User: Which surface does the binder cover on this excisionase-family DNA binding protein from Jiangella alba?

Target: MSSSRPTKNRAPDRRQLVSVEAFADHIDVHPRTVRRWITEGKLPGYKVGNRGGHGLWKVDMNDVDLVVQPIEPGE

Starting minibinder: SAYLERLVRSQKADIDELFERIAERRARGASEEENDEFEAAVADLDHRTAMLKHAVRREGSGAQRAELLRLLREPKARIDALFDMLDAQ

Predicted structure:
């Protein structure tokens, strides 16, 4: 019997926030590569528990498709 | 294919060593601008090598093997060039 509590007013959370290291390990890149992606704007970064300071970056695992893409031939 | 996977693993190890060499340069106070340029290049190689790893894992057919080998040559050449540049410092 599923829990059918009424008034769940949002869909299941689509974000899966993980550490930079966990994201890097998932796709087998170095954590510095992920940090550079955030700095370059290729990958959204989320600061958790800190307002705009130097903090712990989190990354949404659902954003993996922004950086995992087909290899294009060099010619 | 086990050969392609070994090749990708070798390139990943080289990339890890390149990041380590950049970290050593930073610890010695070498130029931050040069270190940033090196790190950007290594991160790009890391990205491409990871994409090739995914392609090798998904497409191990004989028809795609030759193309994957060709694509792995480009990161190899760039890795070798970065080692040469870091050794010249």
């Amino acid at each position: 019997m599923s829990s059918s509590r009424p008034t769940k007013n949002r869909a299941p959370d689509r974000r899966q926030l993980v550490s930079v290291e966990a994201f890097a390990d998932h796709i087998d890149v170095h954590p510095r590569t992920v940090r550079r992606w955030i700095t370059e704007g290729k990958l959204p970064g989320y600061k958790v528990g800190n307002r705009g300071g130097h903090g712990l970056w989190k990354v949404d695992m659902n954003d993996v498709d922004l950086v995992v893409q087909p290899i294009e031939p060099g010619e | 294919s086990a050969y392609l996977e070994r090749l990708v693993r070798s390139q990943k190890a080289d990339i890890d060593e390149l990041f380590e060499r950049i970290a050593e340069r930073r610890a010695r106070g070498a130029s931050e601008e040069e270190n940033d340029e090196f790190e950007a290049a290594v991160a790009d190689l890391d990205h491409r090598t990871a994409m090739l790893k995914h392609a090798v894992r998904r497409e191990g057919s004989g028809a795609q093997r030759a193309e994957l080998l060709r694509l792995l040559r480009e990161p190899k050449a760039r890795i070798d060039a970065l080692f040469d540049m870091l050794d010249a410092q």

Reply: Mainly through its second helix, it covers the target's D28–H30 loop, a helix bearing R32, T33, R36 and W37, and the largely hydrophobic stretch from V67 to I71. All structures and binding outcomes here are computed, not measured.

User: Taking that binder as the current lead, summarise the predicted consequence of R48→H/M51→F.

Reply: Greatly reduced binding. Position 48 loses its faint touch on the target's I71, while F51 keeps Q69 and I71 but loses V68. A rigid ring may fit this patch less well than flexible methionine, though neither edit is isolated.

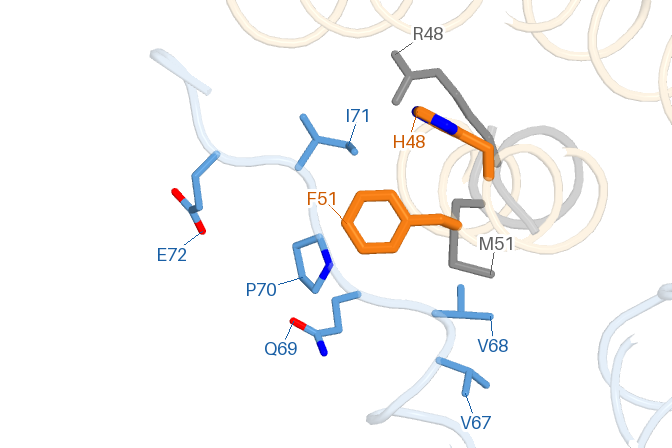
R48→H/M51→F beside target V67–E72, with old side chains gray, new ones orange and target residues blue. Here and below, any dashes link polar atoms that lie close in one sampled model; only those that persist from model to model count as bonds in the text.

User: Does A43→Q/E74→R retain, exceed or fall short of the current lead's predicted binding?

Reply: It falls short. A43 rests against the target's T33; glutamine adds hydrogen bonds to R36 and the R32 backbone. However, binder D36 loses its salt bridge to R36, suggesting that extra bulk disturbs the neighbours. Position 74 stays off the target.

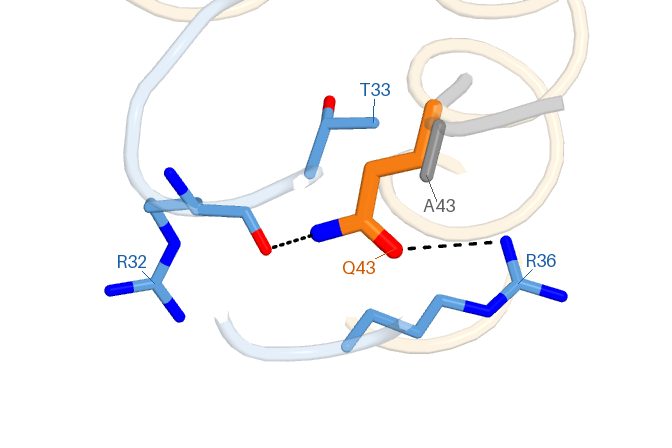
A43→Q with target R32, T33 and R36.

User: With E39→K/D46→E, does the binder become less sticky?

Reply: Yes, far less in the prediction, with no reliable placement. Lysine puts positive charge where E39 pairs with the target's R32 and R36. Glutamate lengthens D46, which hydrogen-bonds to the target's T33 and H30 backbone. Either could be responsible.

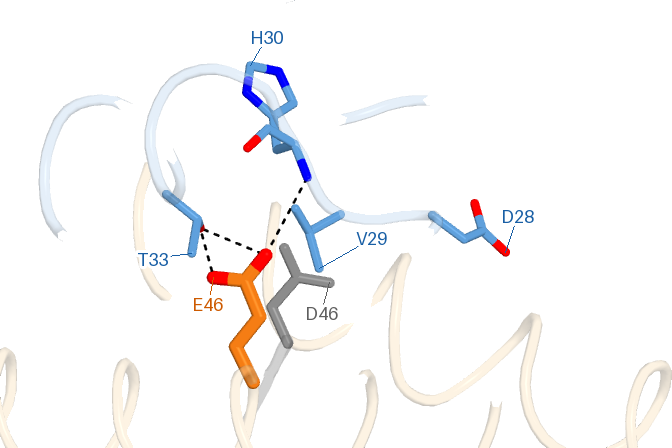
D46→E with target D28–H30 and T33.

User: Does A43→L/E67→V hold on more tightly?

Reply: Seemingly not; its predicted grip loosens. Leucine reaches beyond the target's T33 to R32 and R36, but binder D36 again loses its salt bridge, hinting at crowding. Position 67 also loses a faint touch on target P73.

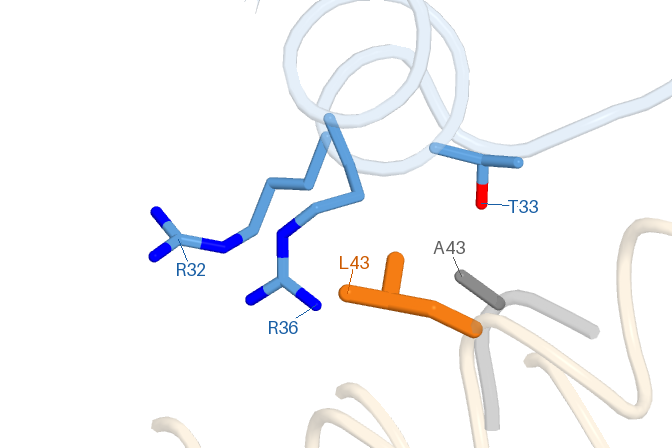
A43→L with target R32, T33 and R36.

User: Summarise the binding consequence of D46→S/E67→K.

Reply: Sharply reduced predicted binding, without a trustworthy arrangement. Serine is shorter than D46 and uncharged, so it may fail to bridge the target's H30 backbone and T33. The charge reversal near target P73 could also contribute.

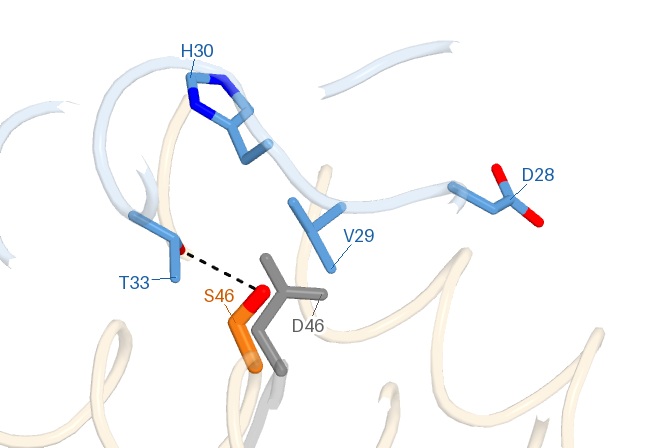
D46→S with target D28–H30 and T33.

User: How does D36→K/L52→E compare with the current lead?

Reply: Its predicted binding falls short. The binder shifts, losing the salt bridge from position 36 to target R36 and the contact from position 52 to I71. Both edits look mismatched: lysine near arginine, and a charge near a hydrophobic side chain.

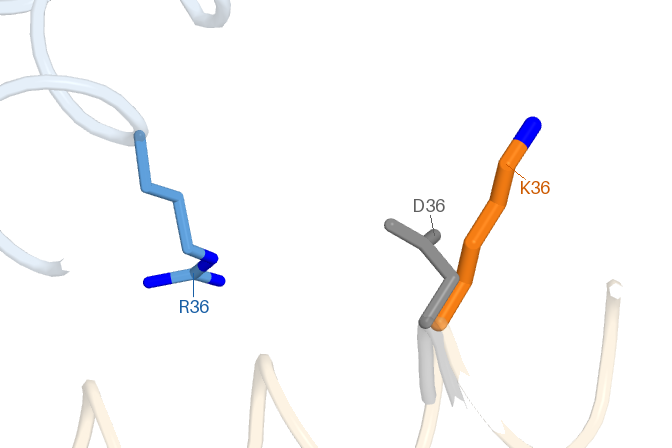
D36→K with target R36.

User: Is F19→Y/D46→Y less sticky?

Reply: Yes, the prediction is much weaker and yields no dependable complex. F19, on the first helix, lies against the target's H30 and R32 and gains only a hydroxyl. Replacing D46 with a bulky ring seems the likelier disruption.

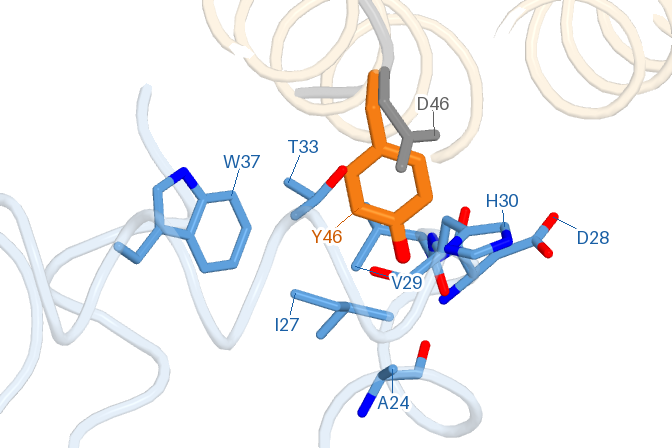
D46→Y overlaid on the earlier pose, with target I27–H30, T33 and W37.

User: Does A40→G/R70→Q grip more tightly?

Reply: Seemingly not; its predicted grip stays similar. Position 40 grazes the target's R36 either way, and position 70 loses only a marginal contact with E75. The current lead stays.

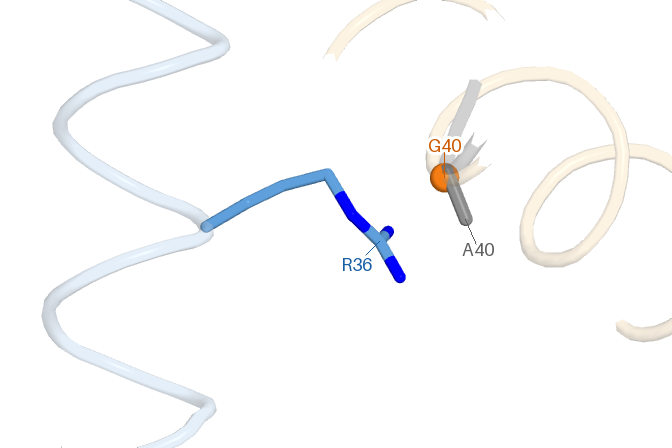
A40→G with target R36.

User: Summarise what E39→D/H47→Q does to binding.

Reply: It enhances predicted binding, and this variant becomes the current lead. The shorter D39 still pairs with the target's R32 and R36. Q47 keeps histidine's contact with W37 and hydrogen bond to the V67 backbone. The binder shifts, bringing its Y3 onto P73 and H54 onto V68, while F19 leaves H30 and R32. The gain may reflect this repositioning; neither edit can be credited alone.

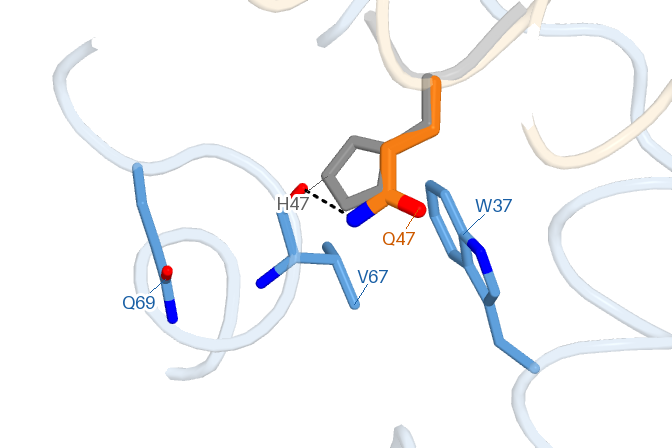
H47→Q with target W37, V67 and Q69.

User: Does Y3→D/F83→Y retain, exceed or fall short of that?

Reply: It retains the predicted binding, and is not carried forward. Position 3 leaves the target's I71 and P73, and position 83 leaves H30 and R32. Another shift restores binder K12 against D28 and F19 against H30, perhaps compensating.

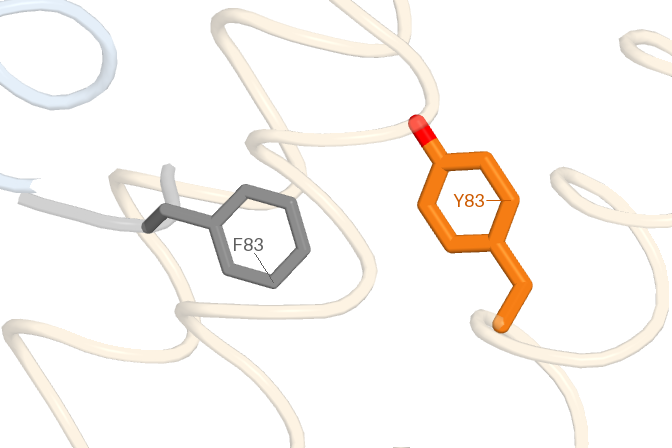
F83→Y, with the old binder overlaid on the new pose and no target residue close enough to draw.

User: Does A43→L/D46→R make it less sticky?

Reply: Yes, predicted binding drops steeply and the placement becomes uncertain. Arginine cannot accept hydrogen bonds as D46 does at the target's H30 and T33, and leucine adds bulk beside T33 and R36.

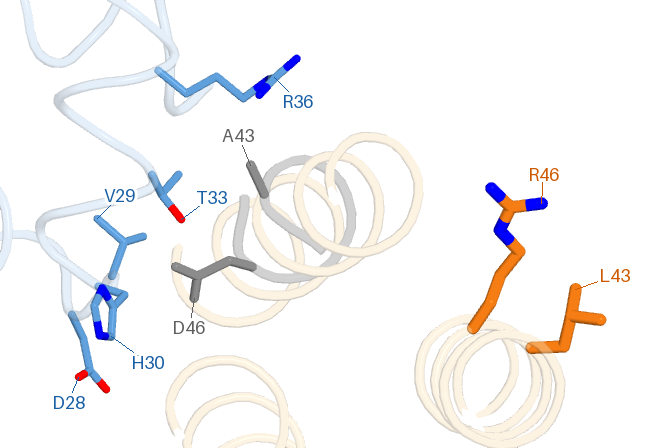
A43→L/D46→R overlaid on the earlier pose, with target D28–H30, T33 and R36.

User: Does F19→Y/H54→I hold on more tightly?

Reply: Seemingly yes, by prediction, making it the current lead. Where F19 has no stable contact, Y19 lies against the target's H30 and R32 and hydrogen-bonds to T33. I54 only grazes V68, which H54 rests on. As the binder shifts, its K12 meets D28 and V29, and its D39 lets go of R36. The tyrosine plausibly drives the gain, though it is not isolated. Its presence here also points to D46→Y as the problem in their earlier pairing.

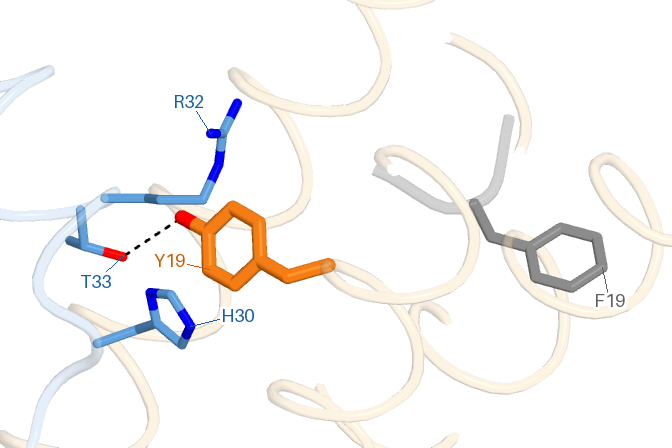
F19→Y with target H30, R32 and T33, the old binder overlaid on the new pose.

User: Summarise the consequence of G60→R/A81→R.

Reply: Essentially unaltered predicted binding, so the current lead stays. Neither the loop position 60 nor the third-helix position 81 engages the target, before or after.

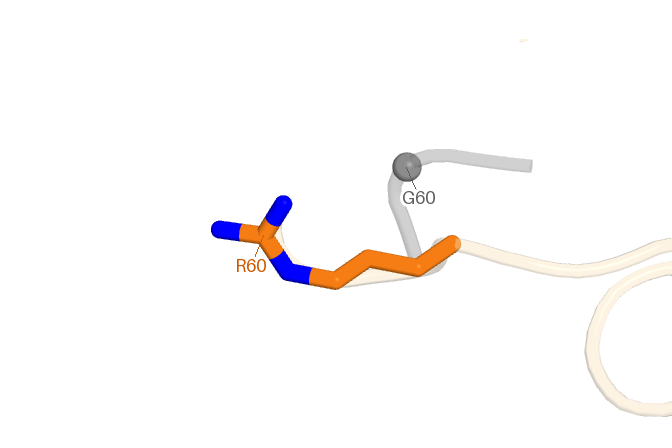
G60→R, with no target residue near enough to draw.

User: Where does K12→Y/E67→K stand against the current lead?

Reply: Far short in predicted binding, with no credible docking. Tyrosine removes a positive charge beside the target's acidic D28 and may crowd V29. E67 rests on target P73, and E67→K also appears in an earlier steep loss, so the cause is unresolved.

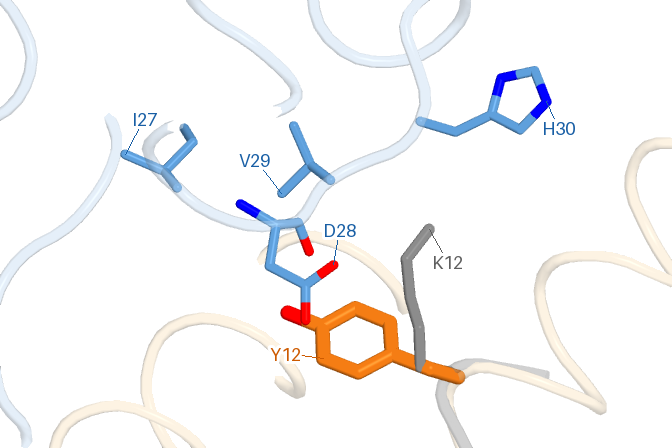
K12→Y overlaid on the earlier pose, with target I27–H30.

User: Is Q64→E/L82→V less sticky?

Reply: No, it is predicted to be about equally sticky. E64, in a loop, sits more closely against the target's P73 than glutamine does, without evident benefit. Position 82 remains out of contact. Neither edit is kept.

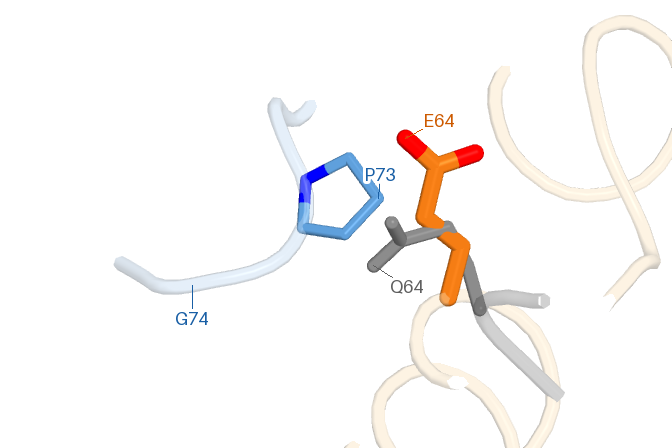
Q64→E with target P73 and G74.

User: Does N35→T/A55→S tighten the hold?

Reply: Seemingly not; the predicted hold is similar. Serine turns a faint touch on the target's I71 into a hydrogen bond with its backbone, perhaps merely replacing one to water. Position 35 stays clear of the target. The current lead stands.

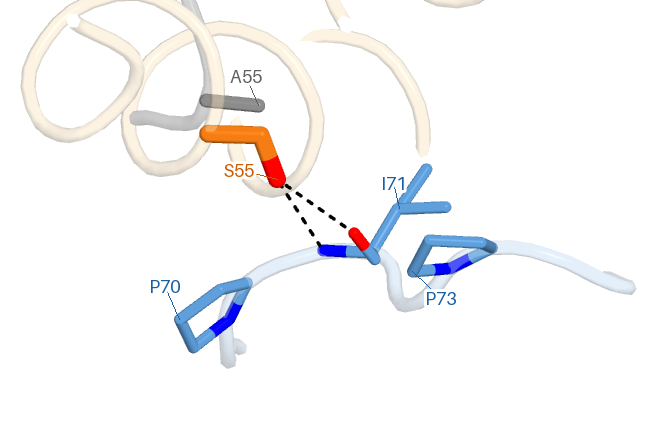
A55→S with target P70, I71 and P73.

User: Summarise the effect of D16→Q/D46→V.

Reply: Greatly reduced predicted binding, with no convincing bound position. D16 only brushes the target's H30, so the likelier cause is valine, whose side chain cannot make D46's hydrogen bonds.

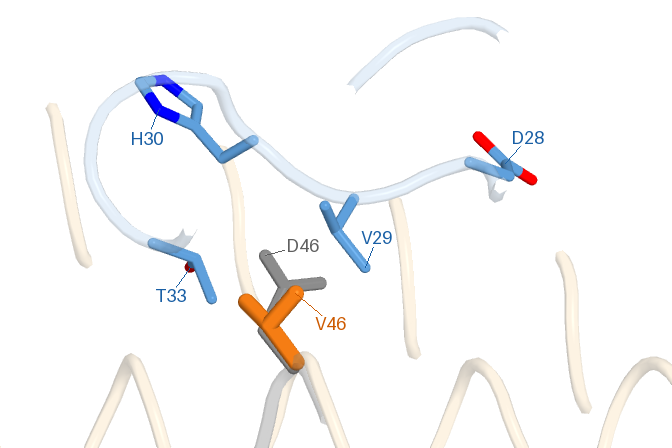
D46→V with target D28–H30 and T33.

User: Does R26→Y/A50→P retain, exceed or fall short of the current lead?

Reply: It falls short in the prediction. Tyrosine removes a positive charge near the target's R32, and proline presses against I27, V29 and V68, which alanine only skims. Yet binder Q47 loses its hydrogen bond to V67, R48 leaves I71 and M51 leaves V68. Proline probably distorts the second helix.

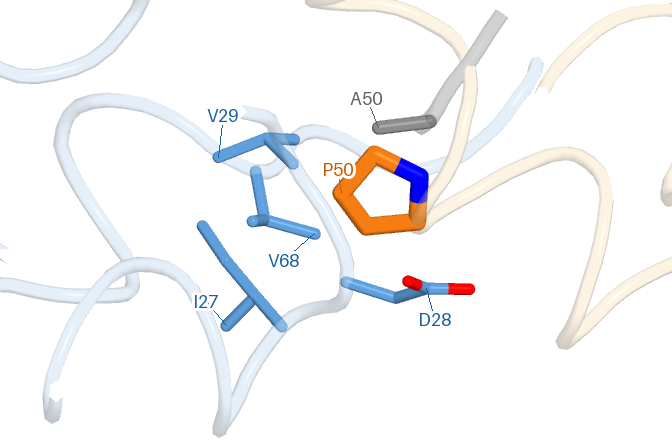
A50→P with target I27–V29 and V68.

User: Which design comes out best, and what does this target want?

Reply: The best carries F19→Y/E39→D/H47→Q/H54→I, with a confidently modelled interface and stronger predicted binding than the start.

Final minibinder: SAYLERLVRSQKADIDELYERIAERRARGASEEENDEFDAAVADLDQRTAMLKIAVRREGSGAQRAELLRLLREPKARIDALFDMLDAQ

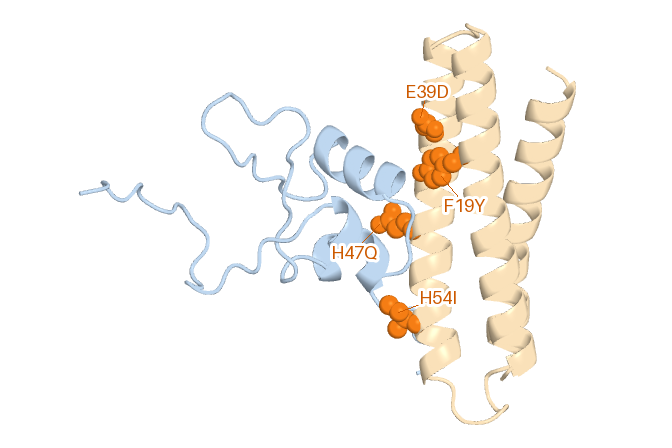
The final complex, with the target pale blue, the binder pale orange and changed side chains as orange spheres.

The predictions favor aspartate at binder position 46, hydrogen-bonding to the target's T33 and H30 backbone. Every variant replacing it fares far worse, even with glutamate, although each carries a second edit. Around it, they favor a small alanine at 43, tyrosine at 19 against H30, R32 and T33, and glutamine at 47 against W37 and the V67 backbone.

They also favor complementary charges, with binder D36 and D39 facing target R36 and R32, and binder K12 and K53 beside target D28. Hydrophobic M51 and L52 cover the target's V68–I71 stretch.

Since edits come in pairs, the warnings are inferences: avoid positive charge at 36, 39 or 67, bulk at 43, aromatic rings at 12 or 51, an acid at 52 and proline at 50. Added contacts bring no predicted gain when they are peripheral or come at the expense of established ones.